# Substitutions in a minibinder against an HTH hxlR-type domain-containing protein

The target is an HTH hxlR-type domain-containing protein from Pseudomonadota.

Target sequence: MLRENGEEDPEDCRALSEILGRIGDRWTILIVGALNGEPMRFNQIRRTMDGISQRMLTLTLRGLERDGLVTRTQYPTNPPSVEYALTARGRLLLVPLTALAQWAQEHRVEIELSRQIFDERSEVDVKTPVSFADHRFHRISHIGN

Starting binder sequence: SLKDYFESIIDYIQSNYDLPDELIEKFKKKIKEKIIDKYAEKFNEKHFKEFGEFALKAISKDHYEKYKDDLEGFLNLILEKFVKKFEEILN

Predicted complex (target, then binder):
Amino acid sequence: MLRENGEEDPEDCRALSEILGRIGDRWTILIVGALNGEPMRFNQIRRTMDGISQRMLTLTLRGLERDGLVTRTQYPTNPPSVEYALTARGRLLLVPLTALAQWAQEHRVEIELSRQIFDERSEVDVKTPVSFADHRFHRISHIGN
Amino acid sequence: SLKDYFESIIDYIQSNYDLPDELIEKFKKKIKEKIIDKYAEKFNEKHFKEFGEFALKAISKDHYEKYKDDLEGFLNLILEKFVKKFEEILN
């Protein structure tokens, strides 16, 4: 976060970076998306996600609860039950996450193609010297988009 | 059903304690073999209330803390308590 005079505070940058690292986690994004609807039980959440371990789901849910993005509610039912739901703040997170998911879906094919071209070029580049002849095509001006 | 009932209990255990996947699957198998398969037709709604109150007490944070270095022992303790209670309720 910036100070009132616009100067960056190193502690605020570190705190923001830590929050972004947690909410940018693959499992965090998927879990928040899964909880968009109704409250869900642990194994209901797990079944919506391919390949998540018991431990990873547990740790991610605890982190979300610790950050105030998810509530964990234990009901005095028979049998006893626990449900997870987004908090109001957690629901606000759906907006940026939905935008990111839409961007990823819109660009998925082109990203996959770019990765394939890179992987093929990297195999050739290991055996072929890199050319710097067109350095002017790497002007920074297109990076500022 | 007794199967659905225990699926909910296992979900509760998983939500409260950090347990390896292989231990949970082993526990599920033992619950099926020693309780569900054995008592499914004898156990009814009358019994669920008494067992539910017991199950909550048997799934103890104190026992989990005692068995932190032996999570299989923790689940075996729970299983043993559950089997014993089913025999008490149905006999």
């Amino acid at each position: 976060m910036l100070r009132e005079n616009g100067e960056e505070d190193p502690e605020d940058c570190r705190a923001l970076s830590e929050i972004l690292g947690r909410i940018g986690d693959r499992w965090t994004i998927l879990i928040v998306g899964a909880l968009n609807g109704e409250p869900m039980r642990f194994n209901q959440i797990r079944r919506t996600m391919d390949g998540i371990s018991q431990r990873m789901l547990t740790l991610t849910l605890r982190g979300l609860e610790r950050d105030g993005l998810v509530t964990r509610t234990q009901y005095p039912t028979n049998p006893p039950s626990v449900e997870y739901a987004l908090t109001a703040r957690g629901r606000l997170l759906l907006v940026p996450l939905t935008a990111l998911a839409q961007w990823a879906q819109e660009h998925r094919v082109e990203i996959e193609l770019s990765r394939q071209i890179f992987d093929e070029r990297s195999e050739v580049d290991v055996k072929t010297p890199v050319s710097f002849a067109d350095h002017r095509f790497h002007r920074i001006s297109h990076i500022g988009n | 059903s007794l199967k659905d009932y225990f699926e909910s209990i296992i979900d509760y255990i998983q939500s409260n304690y950090d347990l390896p996947d292989e231990l949970i699957e082993k526990f599920k198998k033992k619950i099926k073999e020693k309780i569900i398969d054995k008592y499914a037709e004898k156990f009814n709604e009358k019994h669920f209330k008494e067992f539910g109150e017991f199950a909550l007490k048997a799934i103890s944070k104190d026992h989990y803390e005692k068995y932190k270095d032996d999570l299989e022992g923790f689940l075996n303790l729970i299983l043993e308590k559950f089997v014993k209670k089913f025999e008490e309720i149905l006999n």

All structures and outcomes below are predictions from a model, and none has been checked by experiment.

## Asp21 → Glu

With glutamate in place of the binder's Asp21, computed binding is essentially unchanged, and the starting design remains the baseline. Aspartate, in helix 2, forms a salt bridge with target Arg46, packs against target Gln54 and hydrogen-bonds to its backbone. The longer glutamate keeps only the salt bridge, suggesting that charge matters most here.

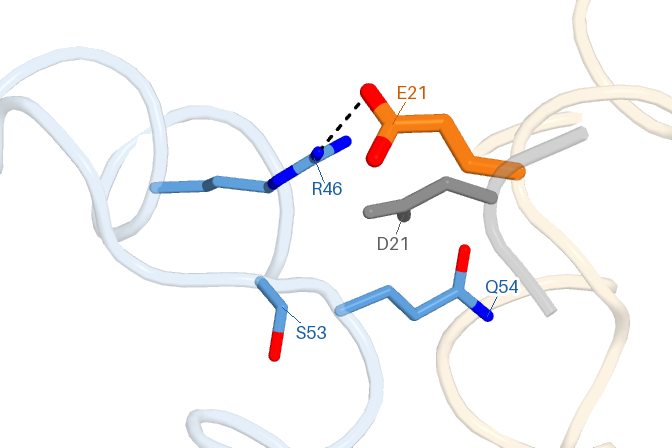
Glutamate in place of Asp21 near target Arg46, Ser53 and Gln54, with the old side chain gray, the new one orange and target residues blue. These views use one predicted model apiece and draw its polar contacts as dashes; a bond that most other predictions lack is treated as absent in the text.

## Gln14 → Leu, Lys49 → Leu, Leu56 → Asn

Leucine in place of both Gln14 and Lys49, with asparagine in place of Leu56, is strongly disfavored by the calculation. No reliable pose emerges. In the baseline, Gln14 of helix 1 packs against target Phe42 and hydrogen-bonds to Asn43 and Gln54, using an amide that leucine lacks. Lys49 only grazes target Asn78, while Leu56 rests on target Pro80.

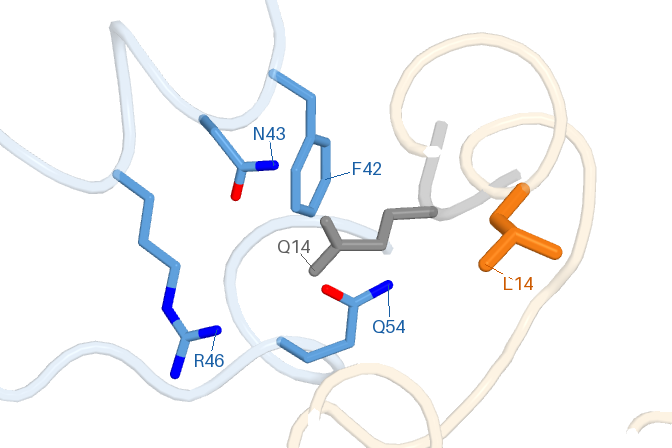
Leucine in place of Gln14, overlaid on the earlier pose near target Phe42, Asn43 and Gln54.

## Ser8 → Val, Tyr12 → Ile, Ser15 → Phe

For valine in place of Ser8, isoleucine in place of Tyr12 and phenylalanine in place of Ser15, the predicted effect is strongly negative. The model cannot place this mutant confidently. It removes the hydroxyls through which Ser8 bonds to target Arg41 and Tyr12 to target Gln74. Phenylalanine may also crowd the space where Ser15 meets target Phe42 and Val82.

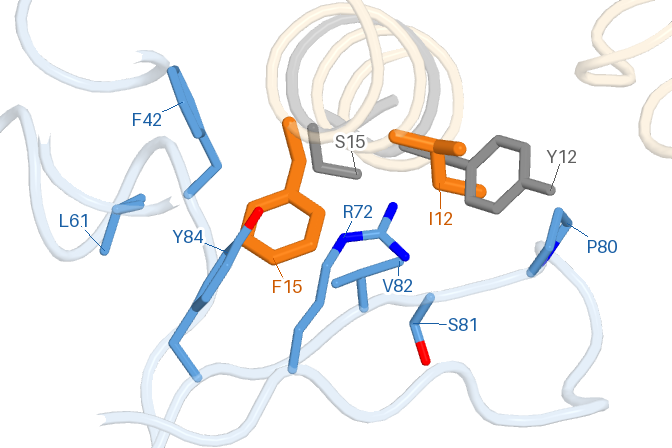
Phenylalanine in place of Ser15 and isoleucine in place of Tyr12, overlaid on the earlier pose near target Phe42, Pro80 and Val82.

## Tyr5 → Phe, Gln14 → Leu, Asn16 → Val

Phenylalanine in place of Tyr5, leucine in place of Gln14 and valine in place of Asn16 send computed binding sharply down. The pose is uncertain. Each substitution strips a hydrogen-bonding group from helix 1: Tyr5 bonds to target Asn78, Gln14 to Asn43 and Gln54, and Asn16 to Arg72.

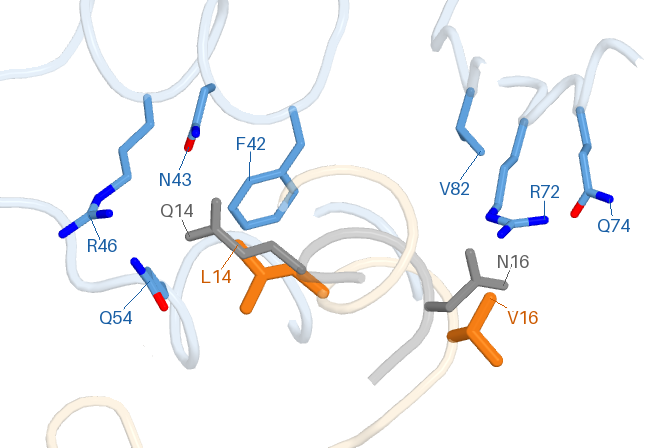
Leucine in place of Gln14 and valine in place of Asn16, with target Asn43, Gln54 and Arg72.

## Tyr5 → Val, Leu19 → Tyr, Asp21 → Arg

The calculation heavily disfavors valine in place of Tyr5, tyrosine in place of Leu19 and arginine in place of Asp21. It finds no dependable pose. Valine gives up the ring that lies against target Asn78 and Pro79, and arginine would confront target Arg46 with a like charge. Leu19 has little contact to lose, only brushing target Gln54.

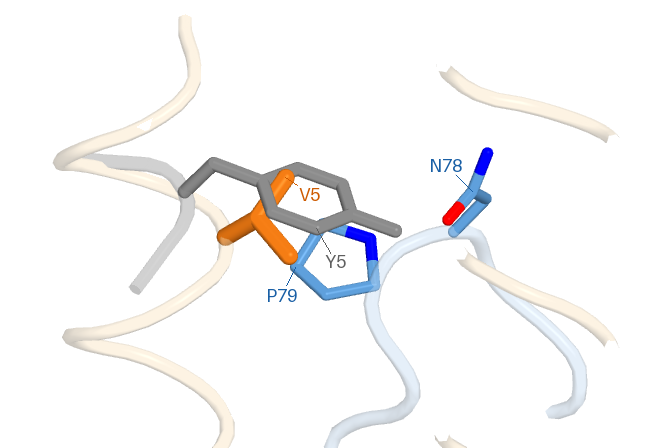
Valine in place of Tyr5, overlaid on the earlier pose beside target Asn78 and Pro79.

## Asp18 → Ile

Isoleucine in place of Asp18 is favored by the calculation and gives a new baseline. This loop position trades a salt bridge with target Arg55 for packing against Arg55, Thr58 and Arg62, and the binder's Tyr17 backbone gains a hydrogen bond to target Gln54. Arginine has a hydrocarbon stem beneath its charged tip, so covering this helical surface is plausibly worth more than the ion pair.

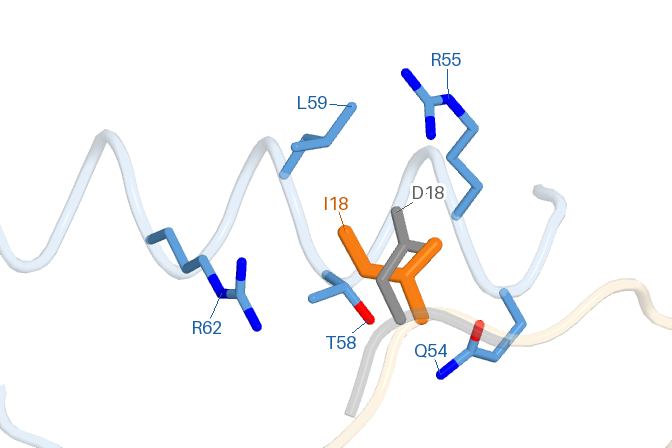
Isoleucine in place of Asp18, with target Arg55, Thr58 and Arg62.

## Phe48 → Asn

Asparagine in place of Phe48 has a neutral predicted effect, so the baseline stands. The backbone hydrogen bond from this helix 3 position to target Asn78 disappears. Binder Tyr5 also loses hold of Asn78, while binder Lys49 gains packing there, perhaps in compensation.

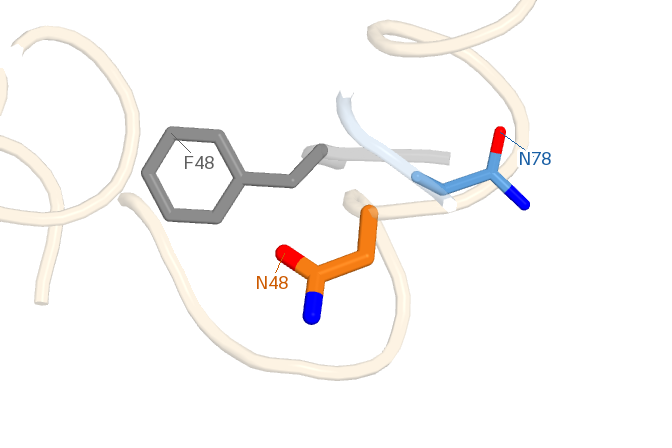
Asparagine in place of Phe48, beside target Asn78.

## Gln14 → Leu, Phe48 → Val, Leu56 → Glu

Computed binding goes far down with leucine in place of Gln14, valine in place of Phe48 and glutamate in place of Leu56. The binder has no settled placement. Position 14 again loses its means of bonding to target Asn43, and a charge replaces the hydrocarbon against target Pro80. The individual costs cannot be separated.

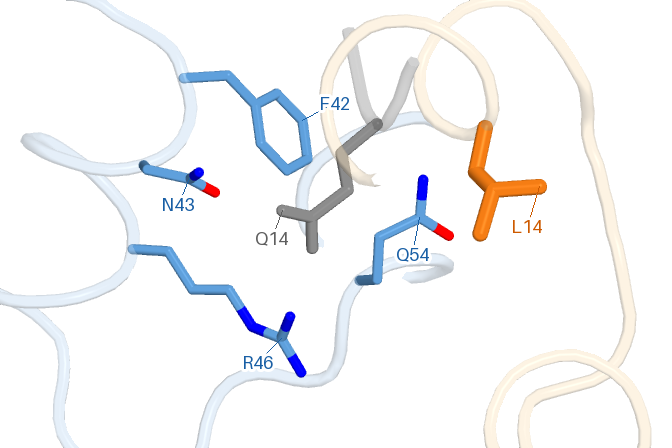
Leucine in place of Gln14, with target Phe42, Asn43 and Gln54.

## Ile9 → Met, Lys30 → Leu, Phe54 → Ile

With methionine in place of Ile9, leucine in place of Lys30 and isoleucine in place of Phe54, the predicted effect is positive. All three enter the baseline. Methionine packs on target Pro79 as isoleucine does, and the other two positions make no lasting target contact. New hydrogen bonds join binder Ser15 to target Arg72 and the binder's Asn16 backbone to target Arg62. Helix 1 may sit better, though no single substitution can be credited.

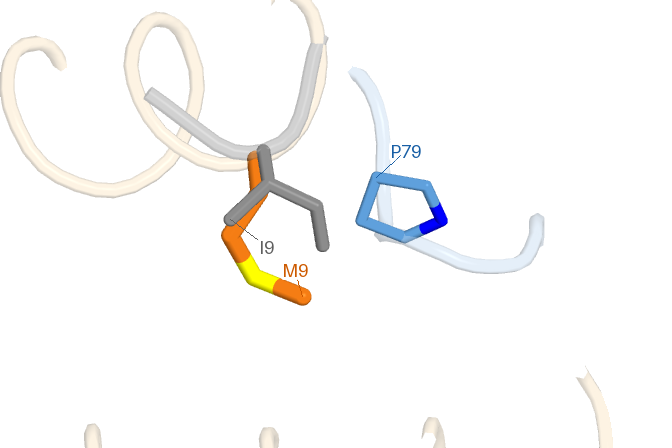
Methionine in place of Ile9, beside target Pro79.

## Asn16 → Phe

Phenylalanine in place of Asn16 is strongly disfavored. The backbone bond to target Arg62 survives and the ring packs against target Arg72 and Val82, but the side chains at binder positions 15 and 16 both lose their hydrogen bonds to Arg72. This arginine, on a target strand, apparently needs polar partners more than nonpolar cover.

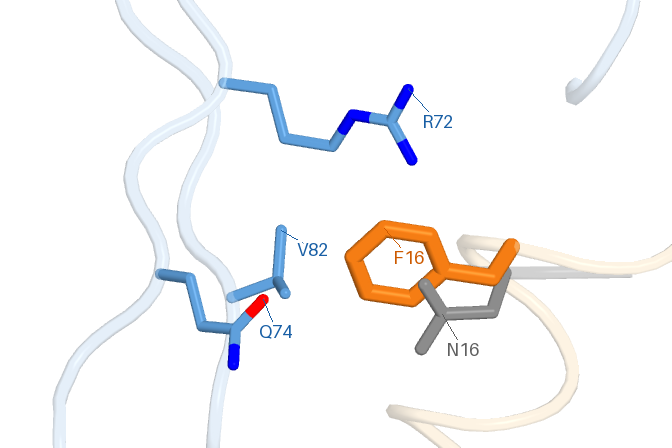
Phenylalanine in place of Asn16, with target Arg72, Gln74 and Val82.

## Ser8 → Asn, Ser15 → Met, Asp21 → Tyr

Asparagine in place of Ser8, methionine in place of Ser15 and tyrosine in place of Asp21 lower computed binding steeply. No convincing pose results. Larger residues replace serines that fit against target Pro79, Phe42 and Val82, while the groups needed for the Ser15 hydroxyl's bond to target Arg72 and the salt bridge to target Arg46 are removed.

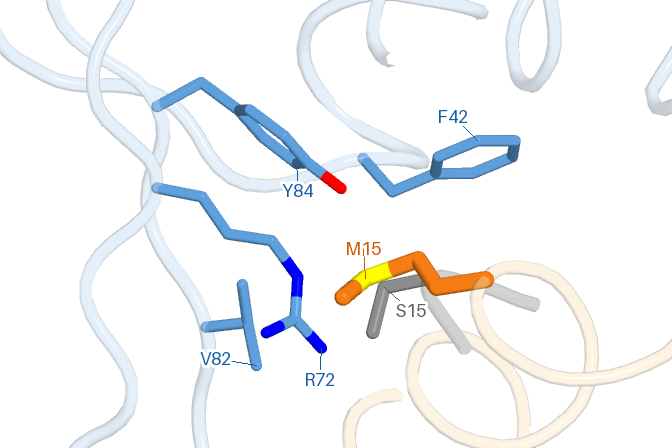
Methionine in place of Ser15, with target Phe42, Arg72 and Val82.

## Tyr12 → Arg, Leu19 → Met, Phe48 → Gln

Arginine in place of Tyr12, methionine in place of Leu19 and glutamine in place of Phe48 have a large negative predicted effect. Arginine keeps tyrosine's packing on target Gln74, Pro80 and Val82 and adds hydrogen bonds to Gln74 and the Tyr75 and Ser81 backbones. Glutamine adds one to the target's Asn78 backbone. However, binder positions 19 and 21 lose their bonds to target Gln54, and Met9 leaves target Pro79. These losses may outweigh the gains, but the contacts do not clearly explain so large a drop.

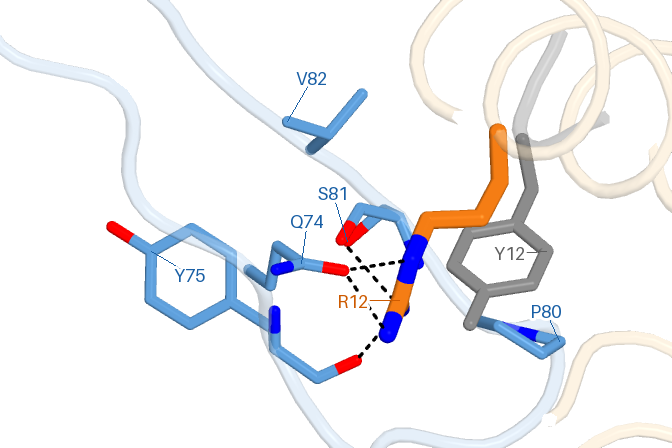
Arginine in place of Tyr12, with target Gln74, Tyr75, Pro80, Ser81 and Val82.

## Gln14 → Phe

On its own, phenylalanine in place of Gln14 brings computed binding far down. The model no longer finds a trustworthy pose. Glutamine both packs between target Phe42 and Gln54 and hydrogen-bonds to Asn43. A bulky, nonpolar ring cannot make that bond and may not fit.

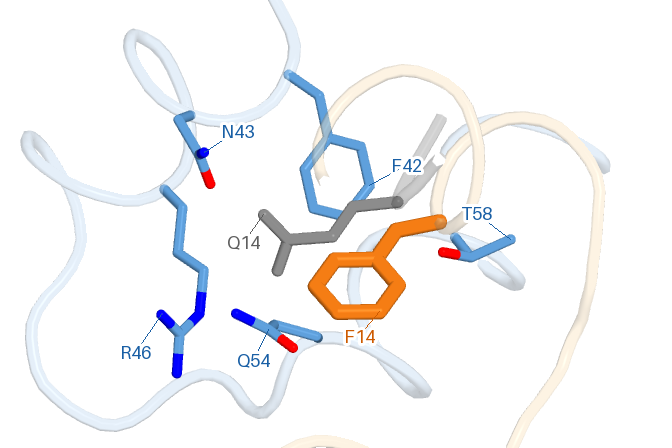
Phenylalanine in place of Gln14, with target Phe42, Asn43 and Gln54.

## Phe48 → Tyr

Computed binding goes up with tyrosine in place of Phe48, and this mutant becomes the baseline. The backbone bond to target Asn78 persists, and the added hydroxyl has no target partner. Elsewhere, binder Tyr12 regains its bond to target Gln74, while Ile18 loses packing on target Arg62 and Asp21 on target Ser53. These shifts leave the gain largely unexplained.

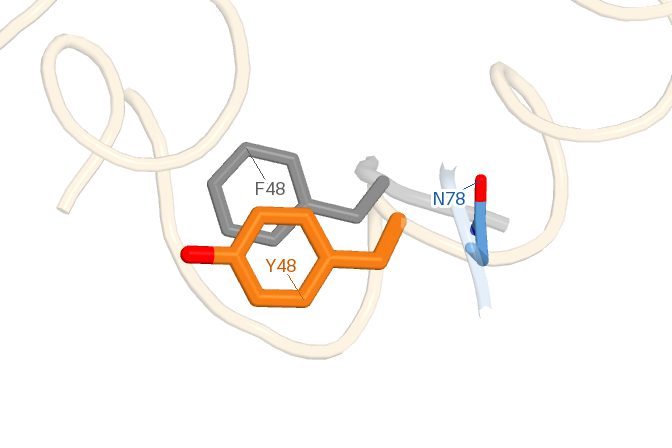
Tyrosine in place of Phe48, beside target Asn78.

## Ala40 → Gly, Leu56 → Asn, His63 → Asp

The calculation favors glycine in place of Ala40, asparagine in place of Leu56 and aspartate in place of His63. All three are carried forward. Only position 56, in helix 4, holds a steady target contact, packing on Pro80 before and after. Binder Ala55 gains packing on target Pro79 and the Ser15 backbone bonds to target Arg72, while binder Asp11 and Tyr12 lose bonds to target Asn43 and Gln74. The cause of the gain is unclear, but asparagine at 56 is evidently tolerated here.

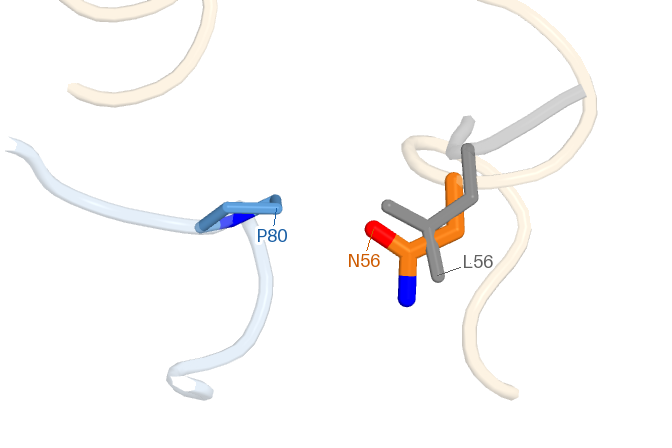
Asparagine in place of Leu56, beside target Pro80.

## Gln14 → Tyr, Tyr17 → Asn, Asp21 → Ala

For tyrosine in place of Gln14, asparagine in place of Tyr17 and alanine in place of Asp21, computed binding falls sharply. The pose is unresolved. All three baseline residues contact target Gln54. Tyrosine brings a large ring to a site where phenylalanine is disfavored, and alanine cannot pair with target Arg46.

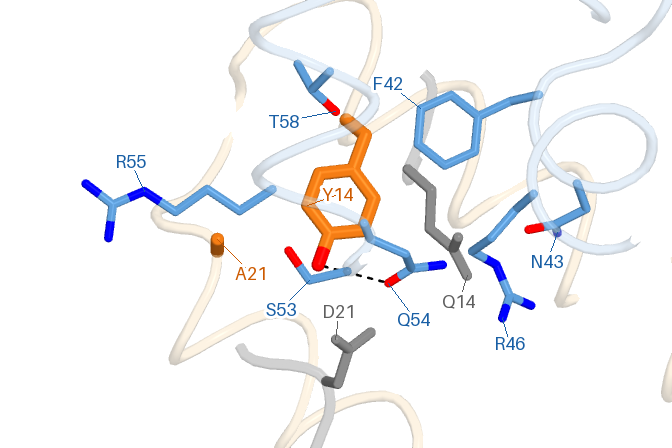
Tyrosine in place of Gln14 and alanine in place of Asp21, with target Asn43, Arg46 and Gln54.

## Gln14 → His, Ile24 → Asn, Ala55 → Ile

Histidine in place of Gln14, asparagine in place of Ile24 and isoleucine in place of Ala55 are heavily disfavored together. Histidine preserves most of glutamine's contacts, including the bond to target Asn43, but loses the backbone bond to target Thr58. Asn24 largely gives up its predecessor's packing on target Gln54, while Ile55 extends from target Pro79 to Pro80. A looser fit around the target's Gln54 helix is one possible cause.

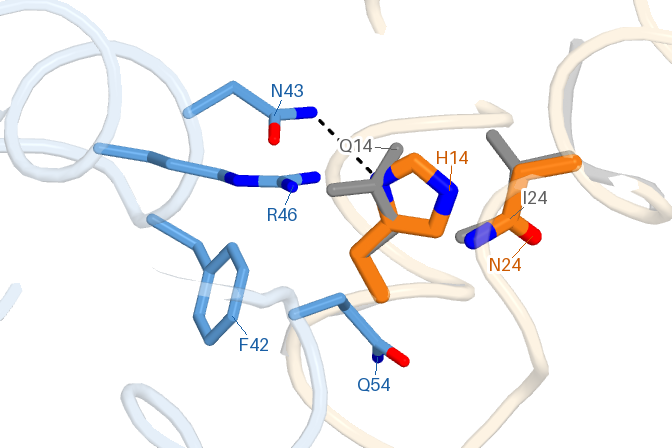
Histidine in place of Gln14 and asparagine in place of Ile24, with target Phe42, Asn43 and Gln54.

## Tyr5 → Lys, Ser8 → Lys, Asp21 → Asn

With lysine in place of both Tyr5 and Ser8, and asparagine in place of Asp21, the predicted effect is markedly negative. Lys5 bonds to the target's Asn78 backbone but leaves Pro79, Lys8 loses serine's bond to target Arg41, and Asn21 forfeits the salt bridge to target Arg46. The binder's contacts with target Thr58, Leu59 and Arg62 also thin out. Added positive charge probably suits this arginine-rich surface poorly.

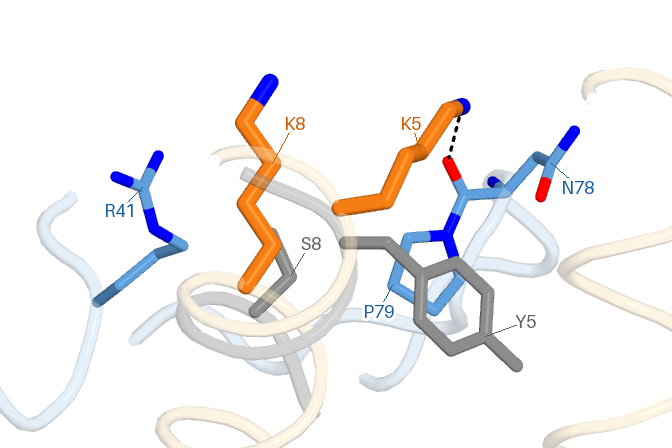
Lysine in place of Tyr5 and Ser8, with target Arg41, Asn78 and Pro79.

## What the target asks of a binder

The best design carries Met9, Ile18, Leu30, Gly40, Tyr48, Ile54, Asn56 and Asp63. Its modelled interface is confident, and its computed binding is far above that of the start.

Final binder sequence: SLKDYFESMIDYIQSNYILPDELIEKFKKLIKEKIIDKYGEKFNEKHYKEFGEIANKAISKDDYEKYKDDLEGFLNLILEKFVKKFEEILN

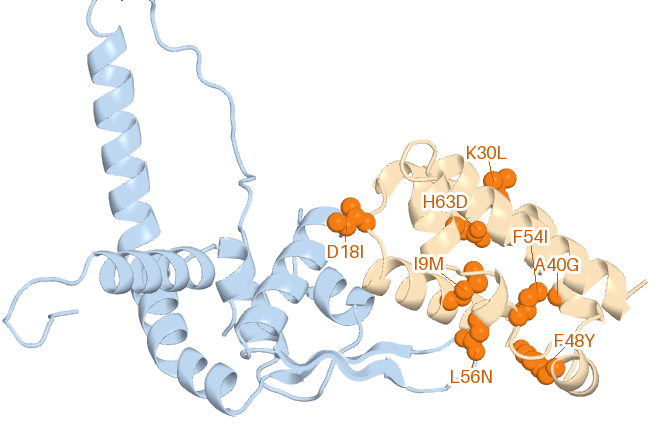
The final complex, with the target pale blue, the binder pale orange and side chains that differ from the start as orange spheres.

The predictions favor an interface carried by binder helix 1 and the following loop. Single substitutions give the clearest guidance: glutamine at 14 for target Phe42, Asn43 and Gln54, asparagine at 16 for Arg72, and nonpolar isoleucine at 18 for Arg55, Thr58 and Leu59. Position 21 accepts either acidic residue opposite target Arg46, and tyrosine is preferred at 48.

Evidence from combined substitutions is less direct. It supports keeping small serines at 8 and 15, tyrosines at 5 and 12 against the target's Asn78–Pro80 loop, and Ile24 against target Gln54. The calculations argue against phenylalanine at 14 or 16 and, more tentatively, against bulk at 15, loss of the acid at 21 and positive charge near the target's arginines.